Our starting design is a nanobody modelled against nucleoside 2-deoxyribosyltransferase from Candidatus Paceibacterota, lying along a target helix with its CDR3 reaching a neighbouring strand. Nothing here is measured: every structure and every effect is a prediction.

The target sequence: MKIFFSTSPRAKQDYSQEIERIYSYLDKNGLQLTDEIIRNVTEDEFYSWNDAQRKKYYVNTMHAIKKADICIFEATYPSLGVGHLINQALINGKPVITMYTNGKKPFMLDSADIDKITLVEYDKTNLETVLSSALEYAKEDSDVRFDFLISAAIGRYLNWISRVKKIPRSVFLRGMIEERMKADAEYGEV

The starting nanobody: QVQLQESGGGLVQAGGSLRLSCAASGRTSSIRAMGWFRQAPGTEREFVAAINVRTGPTYYADSVKGRFTISIDKAKNTVYLQMNSLKPEDTAVYYCAALVIRRGAQGEFYWGQGTQVTVSS

A model of the two together, with the target as the first chain:
Amino acid sequence: MKIFFSTSPRAKQDYSQEIERIYSYLDKNGLQLTDEIIRNVTEDEFYSWNDAQRKKYYVNTMHAIKKADICIFEATYPSLGVGHLINQALINGKPVITMYTNGKKPFMLDSADIDKITLVEYDKTNLETVLSSALEYAKEDSDVRFDFLISAAIGRYLNWISRVKKIPRSVFLRGMIEERMKADAEYGEV
Amino acid sequence: QVQLQESGGGLVQAGGSLRLSCAASGRTSSIRAMGWFRQAPGTEREFVAAINVRTGPTYYADSVKGRFTISIDKAKNTVYLQMNSLKPEDTAVYYCAALVIRRGAQGEFYWGQGTQVTVSS
Repeated sequence: MKIFFSTSPRAKQDYSQEIERIYSYLDKNGLQLTDEIIRNVTEDEFYSWNDAQRKKYYVNTMHAIKKADICIFEATYPSLGVGHLINQALINGKPVITMYTNGKKPFMLDSADIDKITLVEYDKTNLETVLSSALEYAKEDSDVRFDFLISAAIGRYLNWISRVKKIPRSVFLRGMIEERMKADAEYGEV
Repeated sequence: QVQLQESGGGLVQAGGSLRLSCAASGRTSSIRAMGWFRQAPGTEREFVAAINVRTGPTYYADSVKGRFTISIDKAKNTVYLQMNSLKPEDTAVYYCAALVIRRGAQGEFYWGQGTQVTVSS
């Protein structure tokens, strides 16, 4: 199982131990990281990058998100960059785990109401318990494979809308079905 | 939605043992982890032990490792804390906690009322 993990490089000033504990947990449990860029860069190095380096980082990060089965974010430090990556993970149909501590709940994520976001608070003593529980939940809610035949006309439409919206055909189809699920009151009684 | 009922606290001499119980009721199917925290007067609440109720991994604070054992009876939705070799420093109110994760919602901690453990020297 492949994991994308990220956080703000600015979080390293106050939360470096928590960040390293997350990386260590993933390593010890045989979870393959899709990248380790944030682990290996200092805050000063990251924010001194030129435009070419920033573009390379962004391209590589998008690729790493696309490869992942689950995306994890430590979001205690407020960051527009982390917020953007969370949104990109959701656009790519990835389950998202968002972790925070010290009551520093990510402000805008509460209102997102996206079924693929698991928002959990941890503390310095229970991080691994919270992380393992969130991962178990995300695995149980992971996608199942489903195949069926489609007409050539449907196939051409899916290719067209995928190009127009710049999203995978499967993401478009899942989105349509998920909207129908939300509208079907008898199915999704909560 | 989830109610936690603790029992088993009391007074014990140093070196003795106690077993705490925490029974969960209500909408228990969404519980992912259960565990114990403790708080002594004038201190912050601290983690003691936890168990992932579906897969079984356990976690312990360094201060209790080797002396305390957490376990679960899944049929009864009950978590136990076996506390051996008790020390006066273990004196605290012990709280049961449950972590609930549901689709589309923030993870929630539910707490019991607490049970007093007092270890006399």

Numbering runs sequentially along each chain, without an antibody scheme. CDR1 and CDR2 meet the target helix spanning E128 to E140, while the binder's L99, I101 and F109 cover target V130, A134 and Y137. The binder's G107 pairs backbone to backbone with target L119. Each mutant is compared with the parent sequence, our best design so far.

We begin in CDR1 with A33->L, where the alanine only grazes target T129 and S133. From what the model says, this likely diminishes binding. Leucine rests on T129, but the binder's A50, R54 and Y59 each lose a contact. The extra bulk seems to nudge CDR2 away.

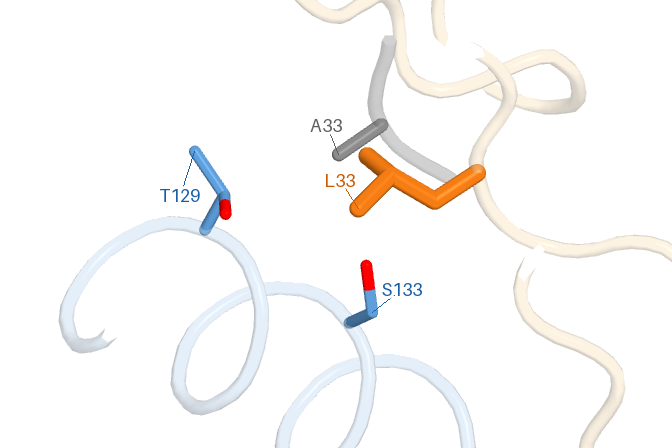
A33->L beside target T129 and S133, with the old side chain gray, the new one orange and target residues blue. Throughout, dashed lines are the polar contacts of just the one model drawn; a bond that most other predictions lack is treated as absent in the text.

Next door is R32->F. The arginine lies against target Y137 and forms a salt bridge with E140. Our screen predicts much weaker binding, and no reliable pose emerges. Perhaps this parent sequence depends on that charge pair.

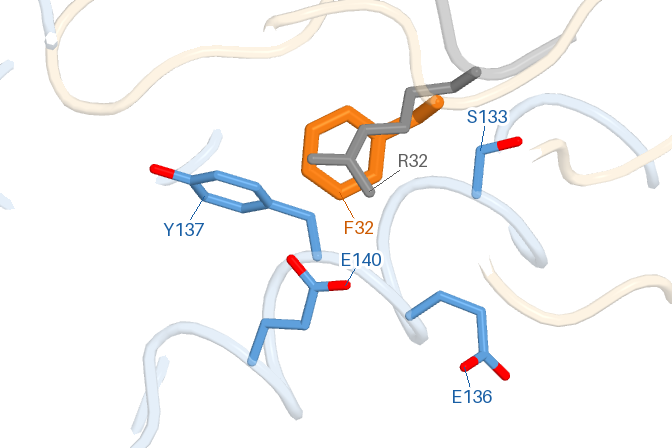
R32->F with target S133, E136, Y137 and E140.

In CDR2, A50->D replaces a methyl group resting on target T129. The predicted binding call is a loss. Aspartate hydrogen-bonds to T129, but the binder's R54 loses its packing on target E140, and Y59 its hydrogen bond to target S132. One new bond apparently cannot pay for disturbing the neighbours.

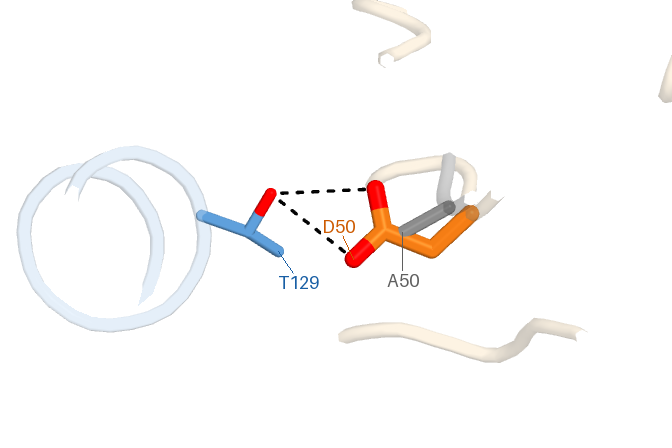
A50->D against target T129.

R102->E reverses a CDR3 charge that only brushes target Y137. The model says binding likely weakens. Glutamate is just as peripheral, and the binder's R103 even gains a salt bridge to target D143, so the contacts don't explain the result.

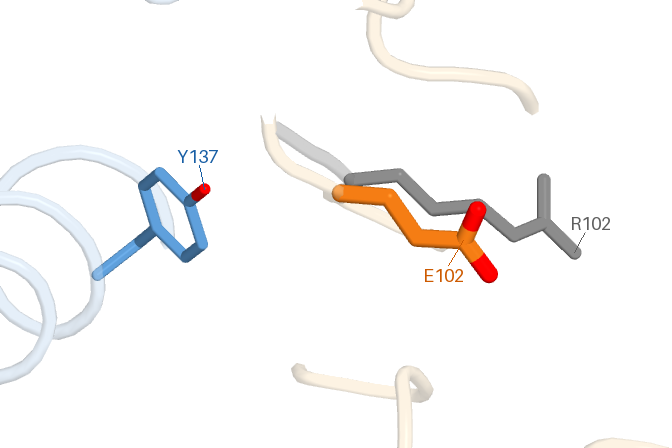
R102->E near target Y137, with the old binder laid onto the new pose.

R32->K + R54->A changes both arginines that pair with target E140. In our screen, predicted binding drops sharply, with no dependable pose. Lysine keeps a charge and alanine removes one, but we cannot divide the blame.

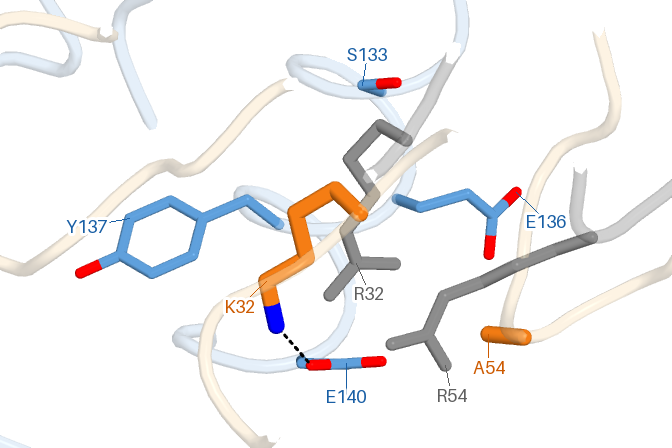
R32->K + R54->A with target S133, E136, Y137 and E140.

Now take L99->D, where the CDR3 leucine sits on target V130. The computed call is a large loss, and the complex cannot be placed with confidence. Burying a carboxylate against valine is probably costly.

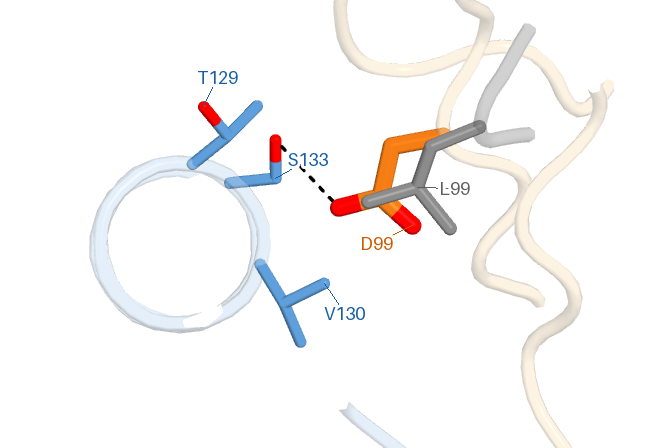
L99->D with target T129, V130 and S133.

R32->N puts a short, neutral amide in place of the arginine contacting target Y137 and E140. The model expects far weaker binding and settles on no trustworthy pose. Asparagine presumably supplies neither the charge pair nor a broad packing surface.

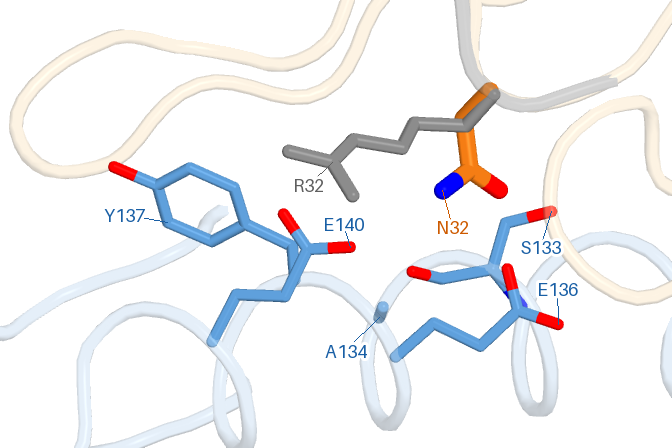
R32->N laid onto the earlier pose, near target S133, E136, Y137 and E140.

L99->R exchanges the leucine on target V130 for a long, positive side chain. Our screen predicts much weaker binding, again without a credible pose. Together with aspartate, this suggests that the site resists a full charge of either sign.

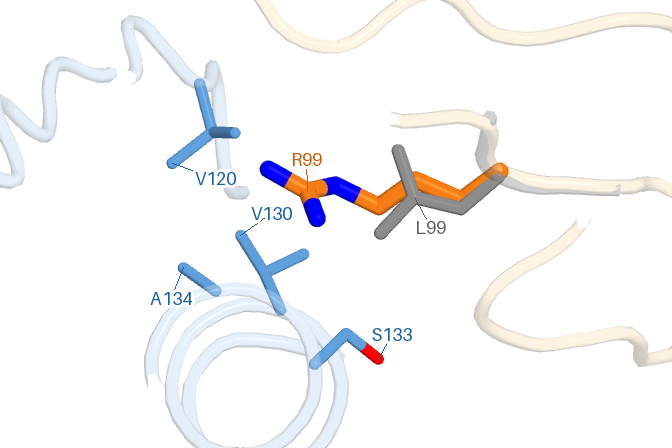
L99->R laid onto the earlier pose, near target V120, V130, S133 and A134.

With A33->K we return to the alanine skimming target T129 and S133. The predicted call is a heavy loss, and the pose is uncertain. Lysine likely asks too much of a tight space.

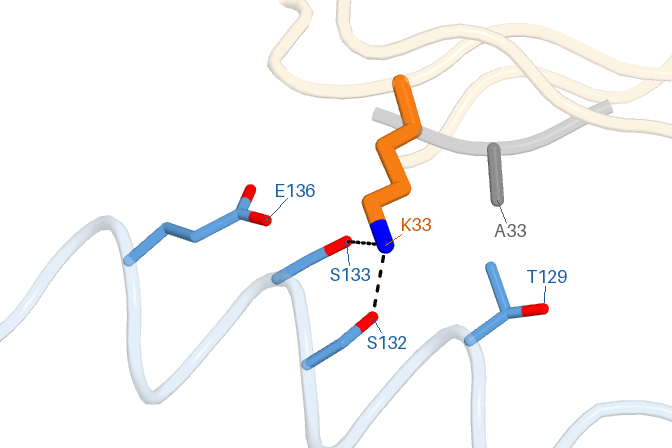
A33->K with target T129, S132, S133 and E136.

L99->H places an imidazole ring where leucine meets target V130. From what the model says, this likely enhances binding. Histidine keeps the V130 contact, and also packs against target S133 and hydrogen-bonds to it. Elsewhere, the binder's E44 gains a salt bridge to target K124, while T55 loses its hydrogen bond to target E136. A mostly neutral, polar ring plausibly suits this meeting of valine and serine. This mutant becomes the parent sequence.

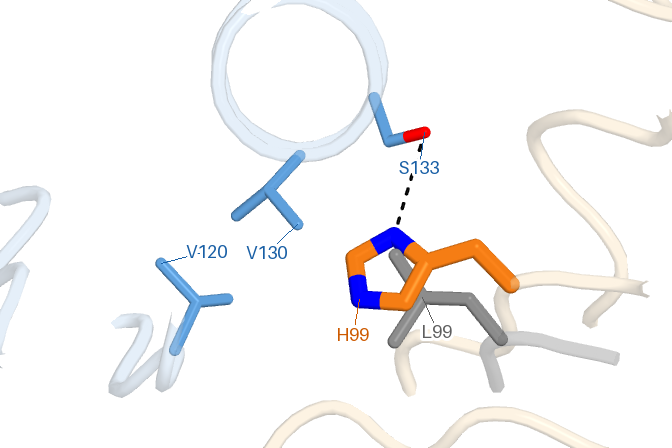
L99->H with target V120, V130 and S133.

On that background comes R32->F again. The arginine now lies on target S133 and Y137 and forms salt bridges with E136 and E140. Our screen predicts stronger binding. Phenylalanine gives up the charge pairs but spreads across all four residues, and the binder's F109 gains contact with target T129. Only H99 separates this from the earlier attempt, so histidine may steady the complex enough for broad packing to pay off. We carry F32 forward with H99.

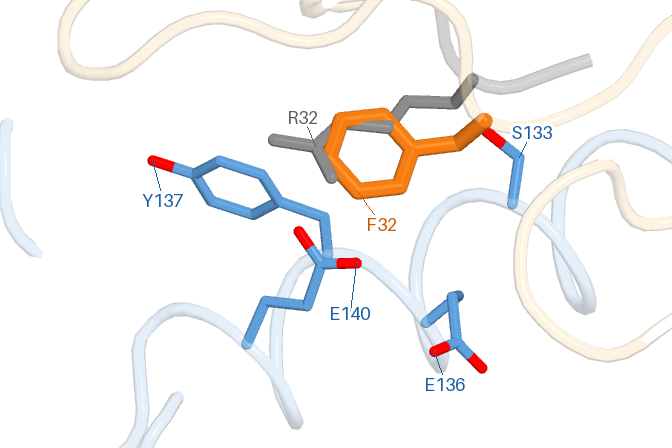
R32->F with target S133, E136, Y137 and E140.

We also revisit A33->L, the alanine still only just reaching target T129 and S133. The computed call is a large loss. Leucine contacts both, but the binder's A50 leaves T129, N52 loses its hydrogen bond to target S132, and Y59 leaves target Y25. Once more, bulk here appears to displace CDR2.

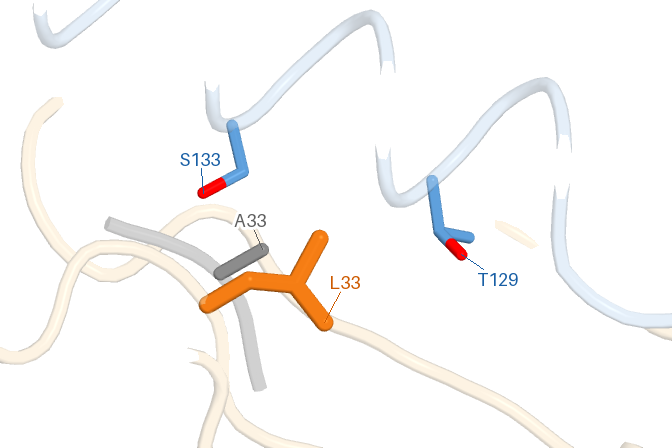
A33->L with target T129 and S133.

F32->L + G107->R alters both the ring on the target helix and the glycine paired with target L119. The model says binding likely falls steeply, and it offers no firm pose. Leucine may cover too little, or arginine may crowd the strand; either could be responsible.

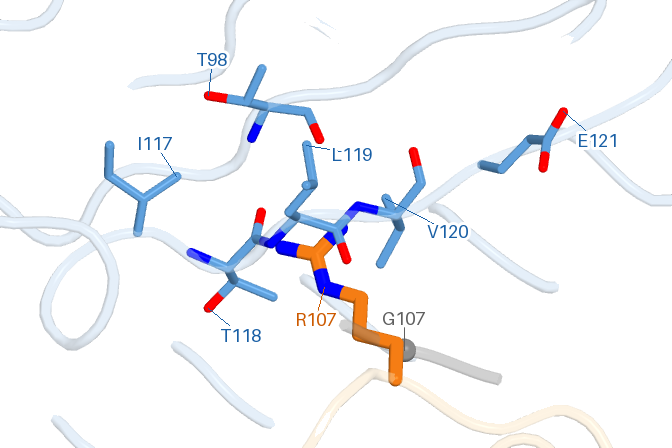
G107->R laid onto the earlier pose, near target T118, L119, V120 and E121.

Consider F32->I + R103->H. The phenylalanine spans target S133, E136, Y137 and E140, while the arginine has a salt bridge to target D141 and a backbone hydrogen bond to Y137. Our screen predicts weaker binding. Isoleucine reaches only S133 and Y137. Histidine keeps the backbone bond and touches target D115, but the salt bridge goes. Both losses could matter, despite new polar contacts elsewhere.

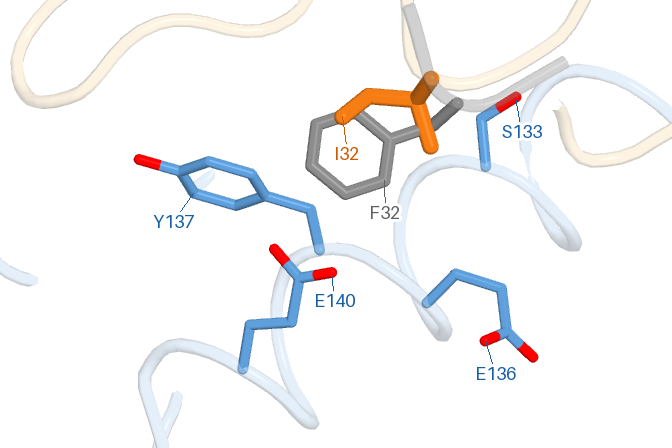
F32->I with target S133, E136, Y137 and E140.

H99->Y + Q106->N changes the histidine on target V130 and S133, and the glutamine that hydrogen-bonds to target Y100 and K105. The predicted call is a loss. Tyrosine keeps the packing without the S133 hydrogen bond, and the shorter asparagine retains only a contact with target L119. The missing bonds are a plausible cause, though neither swap is tested alone.

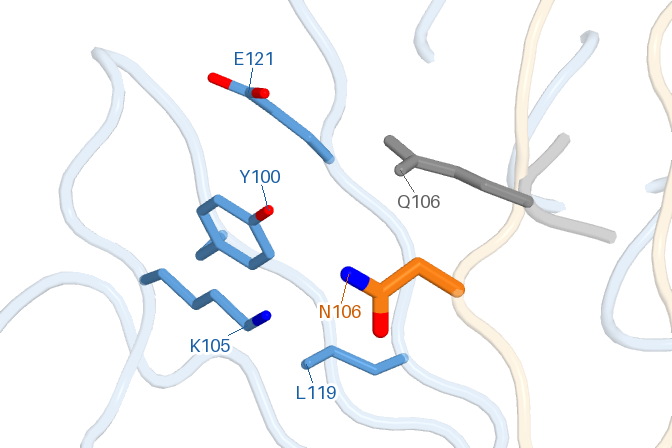
Q106->N with target Y100, K105, L119 and E121.

Back in CDR2, N52->R replaces an asparagine that hydrogen-bonds to target S132 and leans on E136. The model expects much weaker binding. Arginine does make a salt bridge with target E140, but the nanobody shifts, its F47 leaving target T125 and its A50 leaving T129. Reaching that charge seems to cost the original fit.

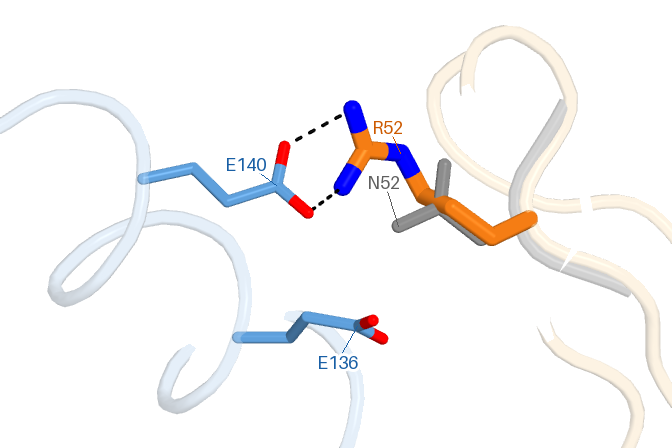
N52->R with target E136 and E140, the old binder laid onto the new pose.

F32->P + F109->L removes two aromatic rings, one spanning target S133 to E140, the other covering target N126, T129 and V130. Our screen predicts a severe weakening, with no convincing pose. Lost surface could explain it, as could proline distorting CDR1.

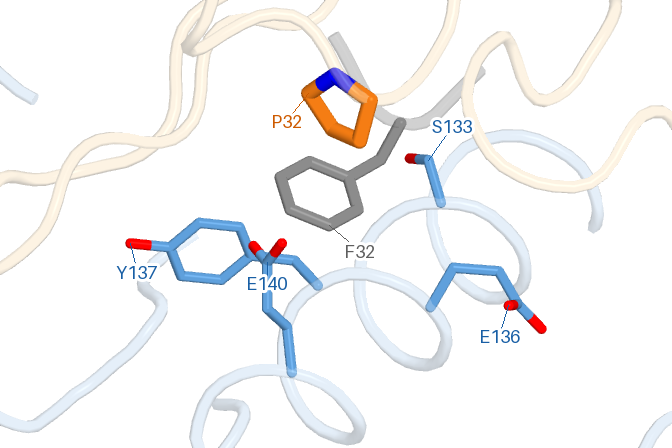
F32->P with target S133, E136, Y137 and E140.

P57->S + F109->W combines a CDR2 proline that has no lasting target contact with that same phenylalanine on target N126, T129 and V130. The computed call is a gain. Serine makes no lasting contact either, and tryptophan rests on T129 and V130. The binder's F37 and E44 lose contacts, but CDR2 gains several: N52 bonds to the backbone of target S132, T55 meets target E136, and Y59 meets target E128. The larger ring, a more flexible CDR2, or both may help. We keep both swaps.

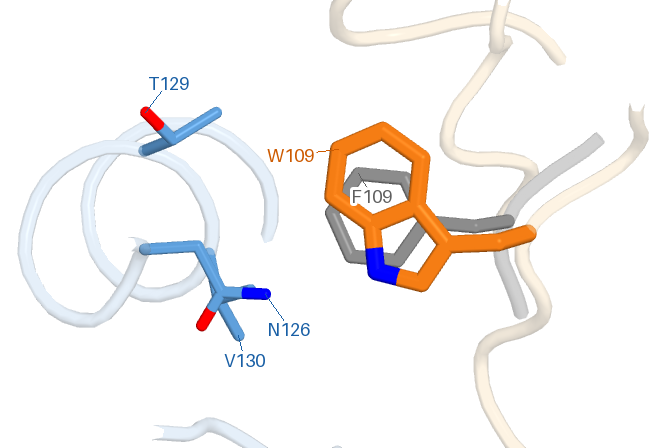
F109->W with target N126, T129 and V130.

That gives our best design, R32->F + P57->S + L99->H + F109->W, with a confidently modelled interface and far better predicted binding than the start.

Its sequence: QVQLQESGGGLVQAGGSLRLSCAASGRTSSIFAMGWFRQAPGTEREFVAAINVRTGSTYYADSVKGRFTISIDKAKNTVYLQMNSLKPEDTAVYYCAAHVIRRGAQGEWYWGQGTQVTVSS

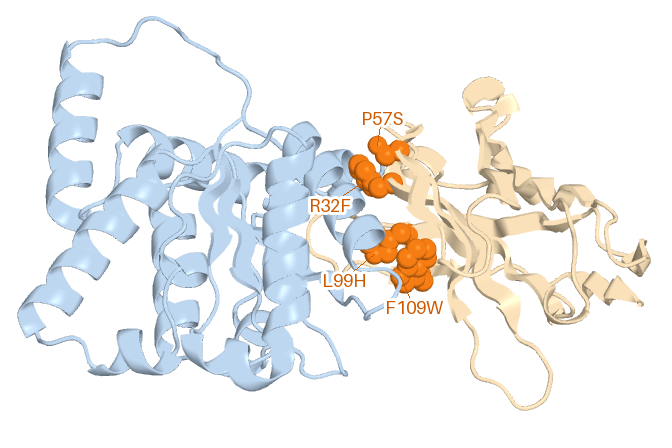
The final complex, with the target pale blue, the binder pale orange and side chains that differ from the start as orange spheres.

So what does this target want? The predictions favor close coverage of its helix. Binder position 99 does best with histidine, packing on target V130 and hydrogen-bonding to S133. With that in place, position 32 prefers phenylalanine across target S133, E136, Y137 and E140. Position 109 carries a large aromatic over target T129 and V130, with tryptophan tested only alongside S57, and the unvaried I101 supplies hydrophobic contact with target A134 and Y137.

Around this core, the predictions favor small residues at binder positions 33 and 50, and the compact N52 bonding to target S132. The best design also keeps R54 paired with target E140, R103 with target D141 and E178, Q106 reaching target Y100 and K105, and G107 against target L119, although these four are only ever changed alongside another swap. The things to avoid are a full charge at 99, bulk at 33, and a new hydrogen bond or salt bridge that costs the surrounding fit.